Q: The target is the putative HTH-type transcriptional regulator YybR, from bacteria.

Target sequence: MTATEPARAAQPTVIDPSLLGEGCPTRRLLRLVGDKWTPIVLYCLSAGECRFGELHRLIPDISKKVLTQVLRKLEADGLVLRTINAGNVPTTTYRLTEAGHRLHEPVAMLCRWAEQNADVLAGYEPR

Starting minibinder: SKEEIISKLMTNEFEKAVVRAIKVEAARVRMEMAGKLSPEKRKEFDKRTDELMKALNEREKALDELGEEYEKELKQ

The predicted pose of the binder on its target:
Amino acid sequence: MTATEPARAAQPTVIDPSLLGEGCPTRRLLRLVGDKWTPIVLYCLSAGECRFGELHRLIPDISKKVLTQVLRKLEADGLVLRTINAGNVPTTTYRLTEAGHRLHEPVAMLCRWAEQNADVLAGYEPR
Amino acid sequence: SKEEIISKLMTNEFEKAVVRAIKVEAARVRMEMAGKLSPEKRKEFDKRTDELMKALNEREKALDELGEEYEKELKQ
């Protein structure tokens, strides 16, 4: 059951892949840590696609407004794909893109490290 | 197809850039905070940062190897 330990990464934060490719990624990584919900959303979607309500149920402390904002940002950044599935009652689902799947692991590592060292990081001023 | 391989290579390079950026920033935090921590806090922080660096180095090595595989496929 516990074949590897990397899957136990802490609450991760948002890393915008387009921001990482456009210049000074180091500074942007740490500024993005302030959004604690985006890495959690990535983690939930890593297990499979979800409807909005399923995501909200998996993350009960997130507000619907914030979850909507995170999903919009992830879609705009190419990490999440939103699909409207035809049927008797149309449904909207979210899933990770390939880039989203690749990103969630290192982001989770960063966030666990940041949580473990929150006191140190409170004194750190990114340049 | 070559388009699929190119897409996988681009995603691979993207993740490597993320891993490298995390390593750089963690090292910078260590350097900037070195004189500001008690010896006990510094020891604990260094241990946790070493664990992060080790995991990221292992992932970067795996990504380097995978990228080489994709590049070989493109040249066939």
């Amino acid at each position: 059951m516990t074949a590897t330990e990397p899957a136990r990464a802490a609450q991760p934060t948002v890393i915008d892949p387009s921001l990482l490719g456009e210049g000074c990624p180091t500074r942007r990584l740490l500024r993005l840590v302030g959004d604690k919900w985006t890495p959690i959303v990535l983690y939930c979607l890593s297990a499979g696609e979800c409807r909005f309500g399923e995501l909200h149920r998996l993350i009960p402390d997130i507000s619907k407004k914030v979850l909507t904002q995170v999903l919009r940002k992830l879609e705009a950044d190419g990490l999440v794909l939103r699909t409207i599935n035809a049927g008797n009652v149309p449904t909207t689902t979210y899933r990770l893109t390939e880039a989203g799947h690749r990103l969630h692991e290192p982001v989770a590592m960063l966030c666990r490290w940041a949580e473990q060292n929150a006191d140190v990081l409170a004194g750190y001023e990114p340049r | 197809s070559k388009e699929e391989i190119i897409s996988k290579l681009m995603t691979n390079e993207f993740e490597k850039a993320v891993v490298r950026a995390i390593k750089v920033e963690a090292a910078r935090v260590r350097m900037e905070m070195a004189g500001k921590l008690s010896p006990e806090k510094r020891k604990e922080f260094d241990k946790r940062t070493d664990e992060l660096m080790k995991a990221l180095n292992e992932r970067e090595k795996a990504l380097d190897e995978l990228g080489e595989e994709y590049e070989k496929e493109l040249k066939q």

A: All structures and binding effects here are computed estimates, with no experimental test behind them.

Q: What do V29I and A55K do to the starting binder?

A: Predicted binding is essentially unchanged, so the start remains the reference. In the binder's first helix, Ile29 keeps valine's contacts with target Trp113 and Tyr124 but loses Leu121. In its second helix, Lys55 rests against target Met109, which alanine only grazes.

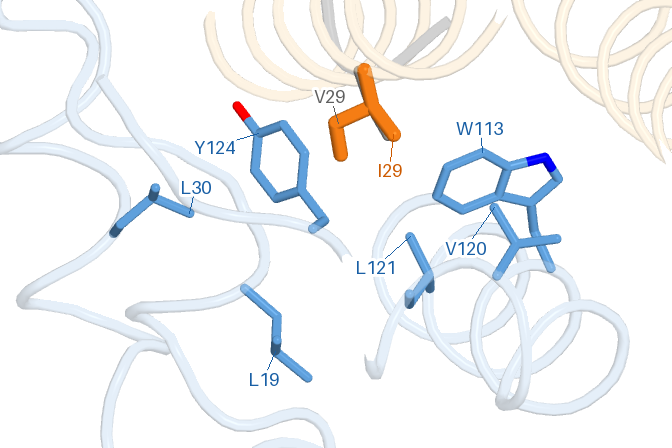
V29I beside target Trp113, Leu121 and Tyr124, with the old side chain gray, the new one orange and target residues blue. These views use one predicted model apiece and draw its polar contacts as dashes; the discussion ignores those that don't recur across predictions.

Q: What about F14L with R48L?

A: The calculation has no clear preference. Binder Leu14 meets target Leu103, as phenylalanine does. At binder position 48, a hydrogen bond to the backbone of target Gln116 gives way to packing against that residue. Neither change is kept.

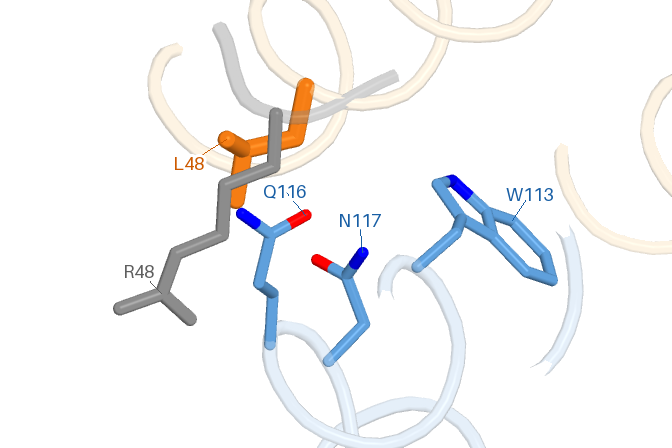
R48L near target Trp113, Gln116 and Asn117.

Q: How do V18I and M33V fare?

A: They come out level in the prediction and are not retained. Binder Ile18 adds target Val33 to its contacts with Leu103 and Pro106. Shortening binder Met33 preserves the contact with target Val120 but gives up Gly123 and Tyr124, so gains and losses may cancel.

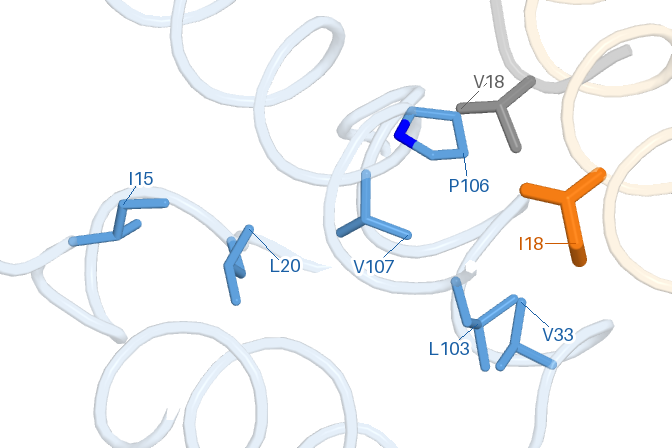
V18I among target Val33, Leu103 and Pro106.

Q: And E32M with F45Q?

A: This variant is predicted to weaken binding greatly, and it has no reliable bound structure. In the reference, binder Glu32 touches target Tyr124 and forms a salt bridge with Arg127, while binder Phe45 lies against target Trp113, Asn117 and Val120. Losing either the charge pair or the aromatic packing could be responsible.

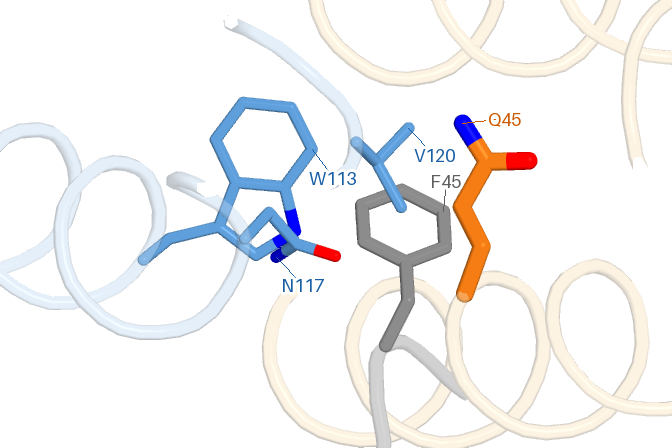
F45Q with target Trp113, Asn117 and Val120.

Q: What happens with V24Y and F45Y?

A: The predicted effect is negative. Binder Tyr24 reaches target Thr26, whereas valine has no stable partner, and binder Tyr45 keeps phenylalanine's neighbors. The added hydroxyl at 45 may be awkward to bury, but the contacts do not explain the decline.

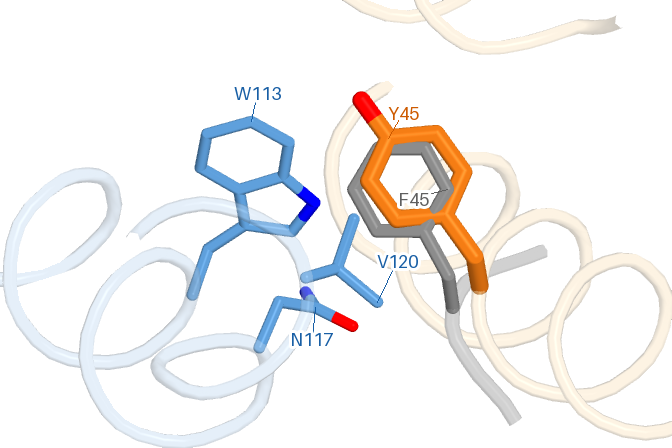
F45Y beside target Trp113, Asn117 and Val120.

Q: How does T11S with V24F compare?

A: It roughly ties in the prediction, leaving the start as the reference. Without threonine's methyl group, binder Ser11 only brushes target Ala99 and Arg102. Binder Phe24, like the valine it replaces, makes no lasting contact.

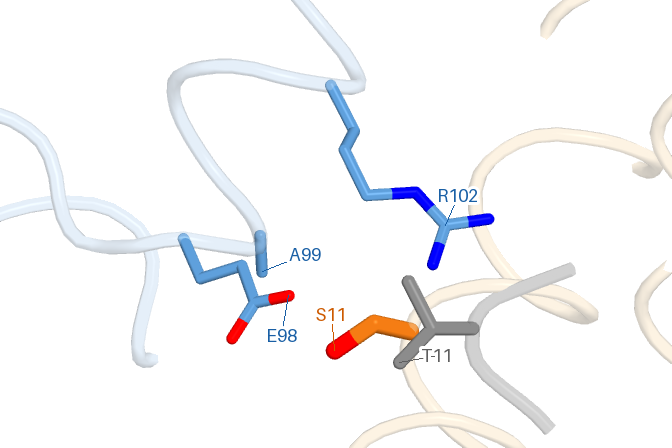
T11S near target Ala99 and Arg102.

Q: What about E15I with V29I?

A: The pair is predicted to strengthen binding and becomes the reference. Binder position 15 trades a salt bridge with target Arg102 for broader packing across Ala99, Arg102 and Leu103, a patch whose nonpolar surface plausibly suits isoleucine. Binder Ile29 retains target Trp113, Leu121 and Tyr124. The binder also shifts, and its Thr11 gains a hydrogen bond to the backbone of target Asp77. V29I is neutral alongside A55K, which hints at a role for E15I without isolating it.

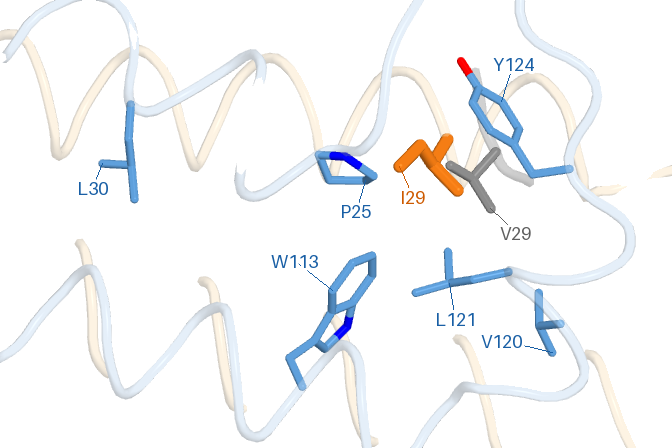
V29I among target Pro25, Trp113, Leu121 and Tyr124.

Q: From that reference, what do V18M and R20P do?

A: They are strongly disfavored by the calculation. Binder Val18 sits against target Leu103, whereas methionine only skims Val33, Leu103 and Val107. Binder position 20 has no stable partner either way, but proline lacks the backbone hydrogen that a helix needs. A distorted first helix could explain why the binder moves and loses its bond to target Asp77.

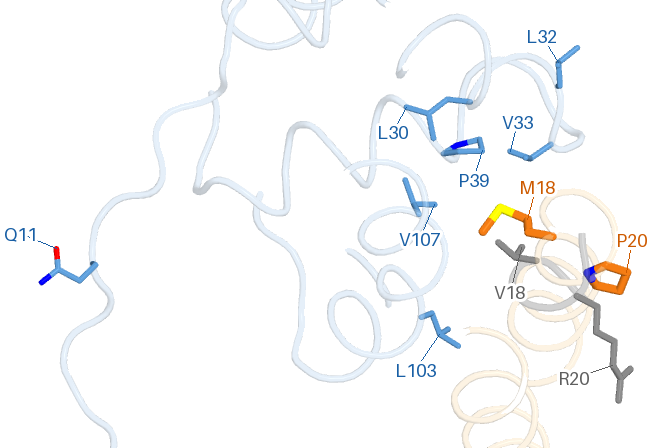
V18M and R20P with target Val33, Leu103 and Val107.

Q: And I22V with F45L?

A: The predicted effect is neutral, and the reference stands. Binder Val22 still reaches target Leu29, Pro106 and Leu110. Binder Leu45 holds target Trp113 and Asn117 while losing Val120. Somewhat smaller hydrophobic residues seem tolerable in this combination.

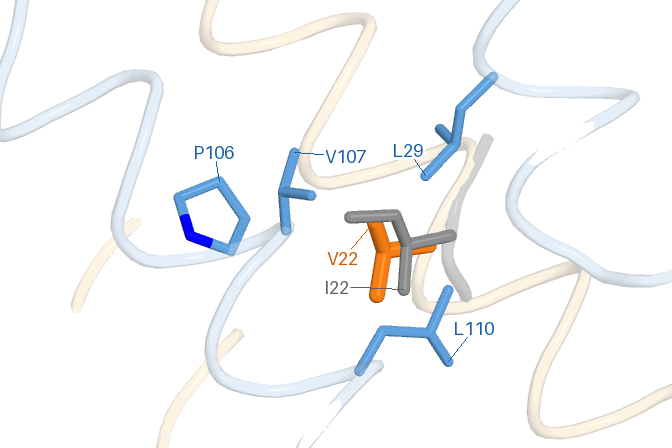
I22V among target Leu29, Pro106 and Leu110.

Q: How do M10R and R48L fare?

A: They come out ahead in the prediction, and both enter the reference. Neither residue at binder position 10 steadily touches the target. Binder Leu48 stays against target Gln116 without arginine's backbone hydrogen bond, and binder Lys41 gains contact with target Val120. These small differences do not clearly explain the gain, and since R48L is neutral alongside F14L, neither change can take sole credit.

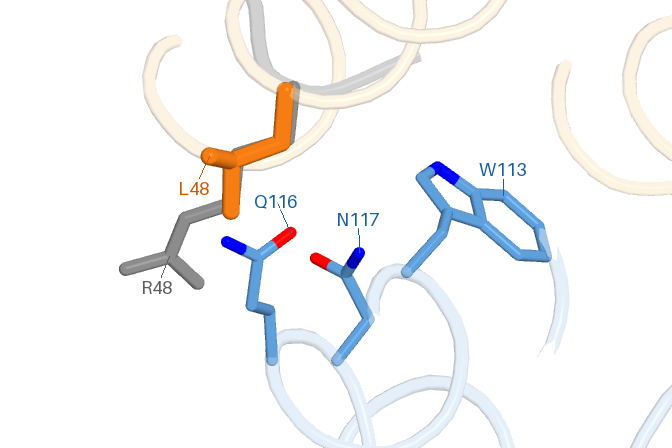
R48L beside target Trp113, Gln116 and Asn117.

Q: What follows from F14W and E25Q?

A: They are predicted to diminish binding. The larger ring at binder position 14 keeps target Leu103 but exchanges Leu32 for Asp77 and Leu79. Binder Gln25 touches target Leu32 but, being uncharged, loses glutamate's salt bridge to target Arg28. Either the bulk or the missing charge may matter.

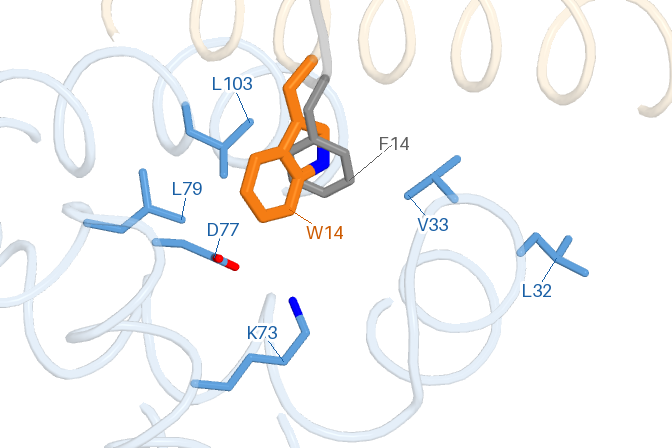
F14W among target Leu32, Asp77, Leu79 and Leu103.

Q: What about F45V with R59L?

A: This variant falls far behind in the prediction. Binder Val45 retains only target Val120, losing Trp113 and Asn117. Binder Leu59 touches target Glu105 and Pro106 but cannot replace arginine's salt bridge to Glu105. The second helix may thus be loosened in two places.

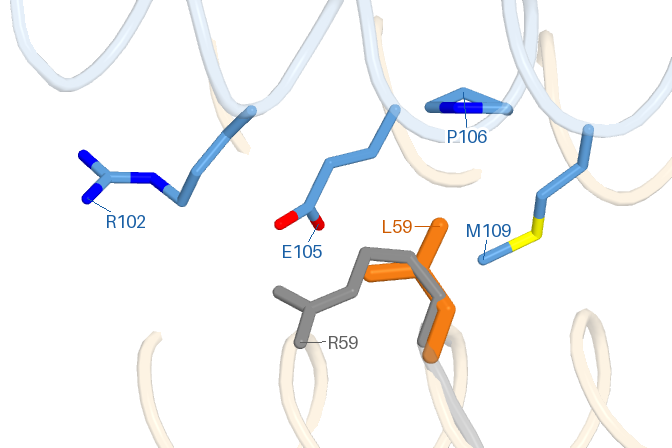
R59L near target Glu105 and Pro106.

Q: And A26S with L37A?

A: Predicted binding hardly moves, and neither is carried forward. Binder Ser26 is small enough to sit against target Trp113 as alanine does. Trimming Leu37 in the binder's loop removes its contact with target Val120, suggesting that this contact is dispensable.

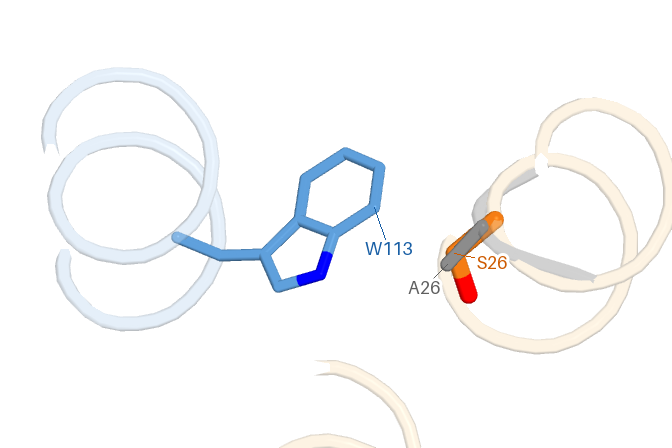
A26S beside target Trp113.

Q: How do L52I and L56R compare?

A: The predicted effect is strongly negative, with no dependable placement of the binder. In the reference, binder Leu52 covers target Met109 and Trp113, and binder Leu56 covers target Pro106 and Met109. Arginine would bring a charge onto this nonpolar surface, while isoleucine's branch near the backbone could disturb the fit.

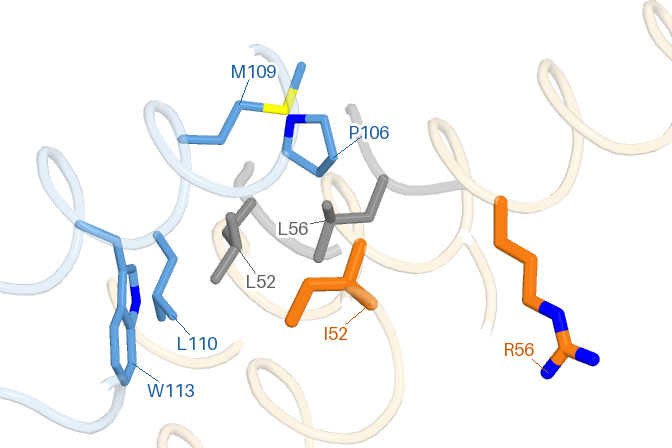
L56R and L52I laid onto the reference pose, with target Pro106, Met109 and Trp113.

Q: What do I22F and L56W do?

A: They are predicted to weaken binding sharply. Binder Ile22 nestles among target Leu29, Pro106 and Leu110, but phenylalanine finds no stable contact. Binder Trp56 keeps target Met109 and loses Pro106. The binder shifts and its Ala26 leaves target Trp113, as though one or both rings were too large to fit.

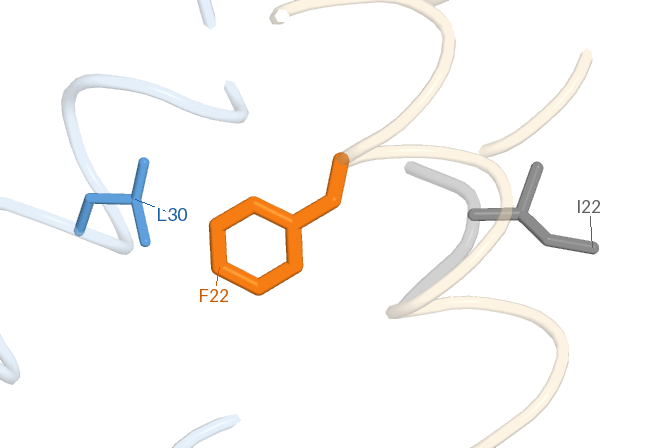
I22F near target Leu30, with the old binder laid onto the new pose.

Q: What about T11L with L48N?

A: The calculation disfavors them. Binder Leu11 meets target Leu79 and Ala99 but has no hydroxyl to bond with the Asp77 backbone. Binder Asn48 keeps target Gln116 and adds a hydrogen bond to Asn117. That bond may not repay the one lost, or asparagine may support the helix less well than leucine.

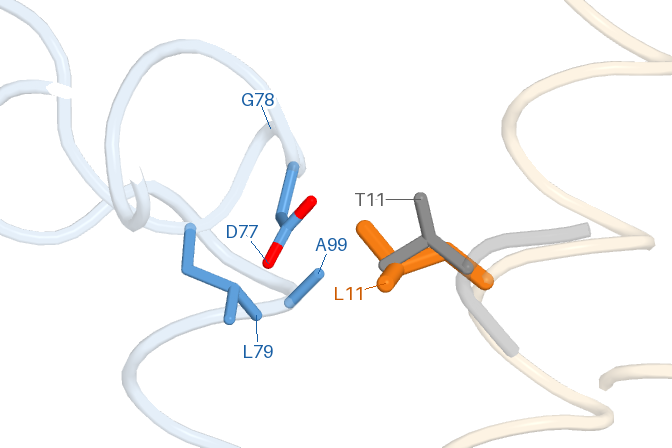
T11L near target Asp77, Leu79 and Ala99.

Q: And L48Q with R59M?

A: The pair comes out behind in the prediction. Binder Gln48 stays on target Gln116 and also hydrogen-bonds to Asn117. Binder Met59 spreads over target Glu105, Pro106 and Met109 but forfeits the salt bridge. Extra contacts apparently fail to make up for removing the charge, the leucine or both.

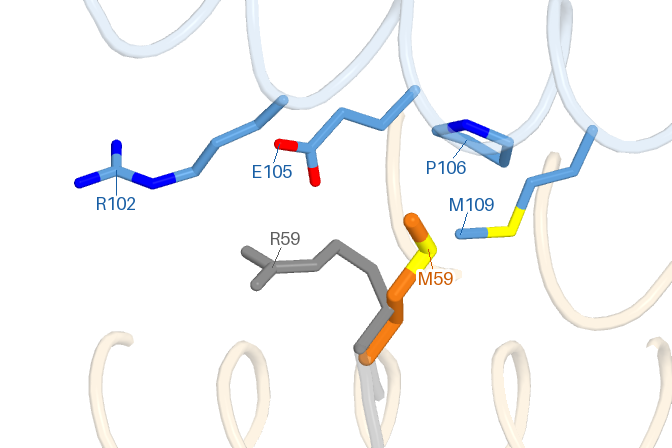
R59M beside target Glu105, Pro106 and Met109.

Q: How do V18M and I29V fare?

A: Their predicted effect is negative. Binder Met18 keeps target Leu103 and adds Val107. Binder Val29 retains target Trp113, Leu121 and Tyr124 but no longer reaches Pro25. Isoleucine's extra carbon may be useful in this pose, though methionine could also be at fault.

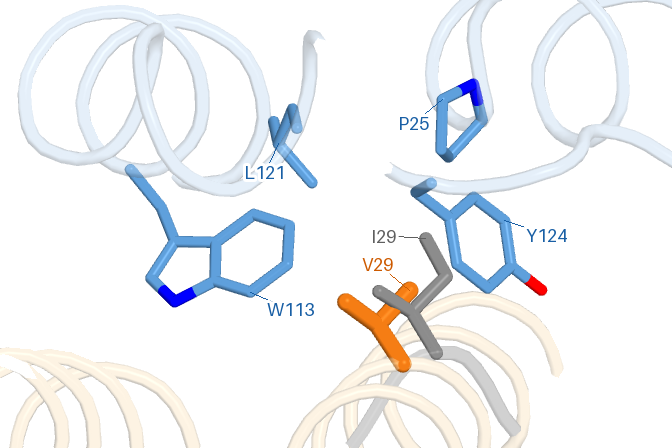
I29V among target Pro25, Trp113, Leu121 and Tyr124.

Q: What happens with F14Y and I29A?

A: They are predicted to diminish binding greatly, and no trustworthy complex emerges. Alanine would remove much of the side chain that binder Ile29 places among target Pro25, Trp113, Leu121 and Tyr124. Tyrosine would add a polar group where binder Phe14 meets target Leu32 and Leu103. Either could undermine the hydrophobic fit.

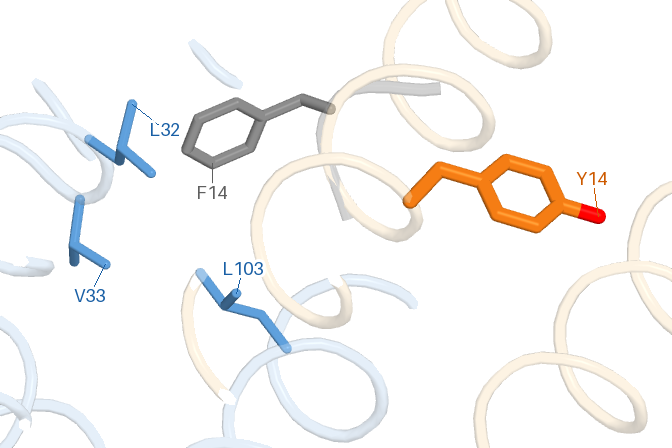
F14Y laid onto the reference pose, with target Leu32, Val33 and Leu103.

Q: Which design is best overall?

A: The one carrying M10R, E15I, V29I and R48L, which comes out far ahead of the start in the prediction and has a confidently modeled interface.

Its sequence: SKEEIISKLRTNEFIKAVVRAIKVEAARIRMEMAGKLSPEKRKEFDKLTDELMKALNEREKALDELGEEYEKELKQ

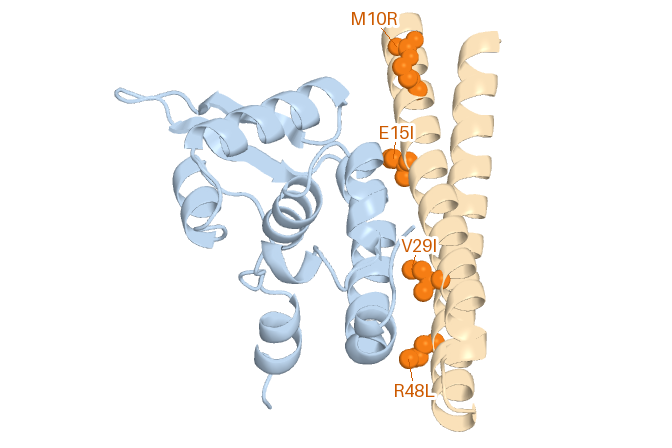
The whole final complex, with the target pale blue, the binder pale orange and side chains that differ from the start as orange spheres.

Q: What does this target want from a binder?

A: The predictions favor two helices laying a closely fitted hydrophobic face over target Leu103, Pro106, Met109, Trp113, Val120 and Tyr124. Because the changes come in pairs, preferences at single positions are inferences.

On the binder's first helix, they favor phenylalanine or possibly leucine at 14, isoleucine at 15 and 29, valine or isoleucine at 18 and 22, and a small residue at 26. On the second, they favor phenylalanine or leucine at 45 and leucine at 48, 52 and 56. Around this core, the favored design has polar links from binder Thr11 to the backbone of target Asp77, binder Glu25 to target Arg28, and binder Arg59 to target Glu105.

The calculation disfavors binders with proline inside the first helix, large rings at 22 and 56, a charge at 56, or much smaller side chains at 29 or 45. Variants with methionine at 18, or with polar groups at 14 or 45, also fall behind, and additional contacts alone are no assurance of stronger predicted binding.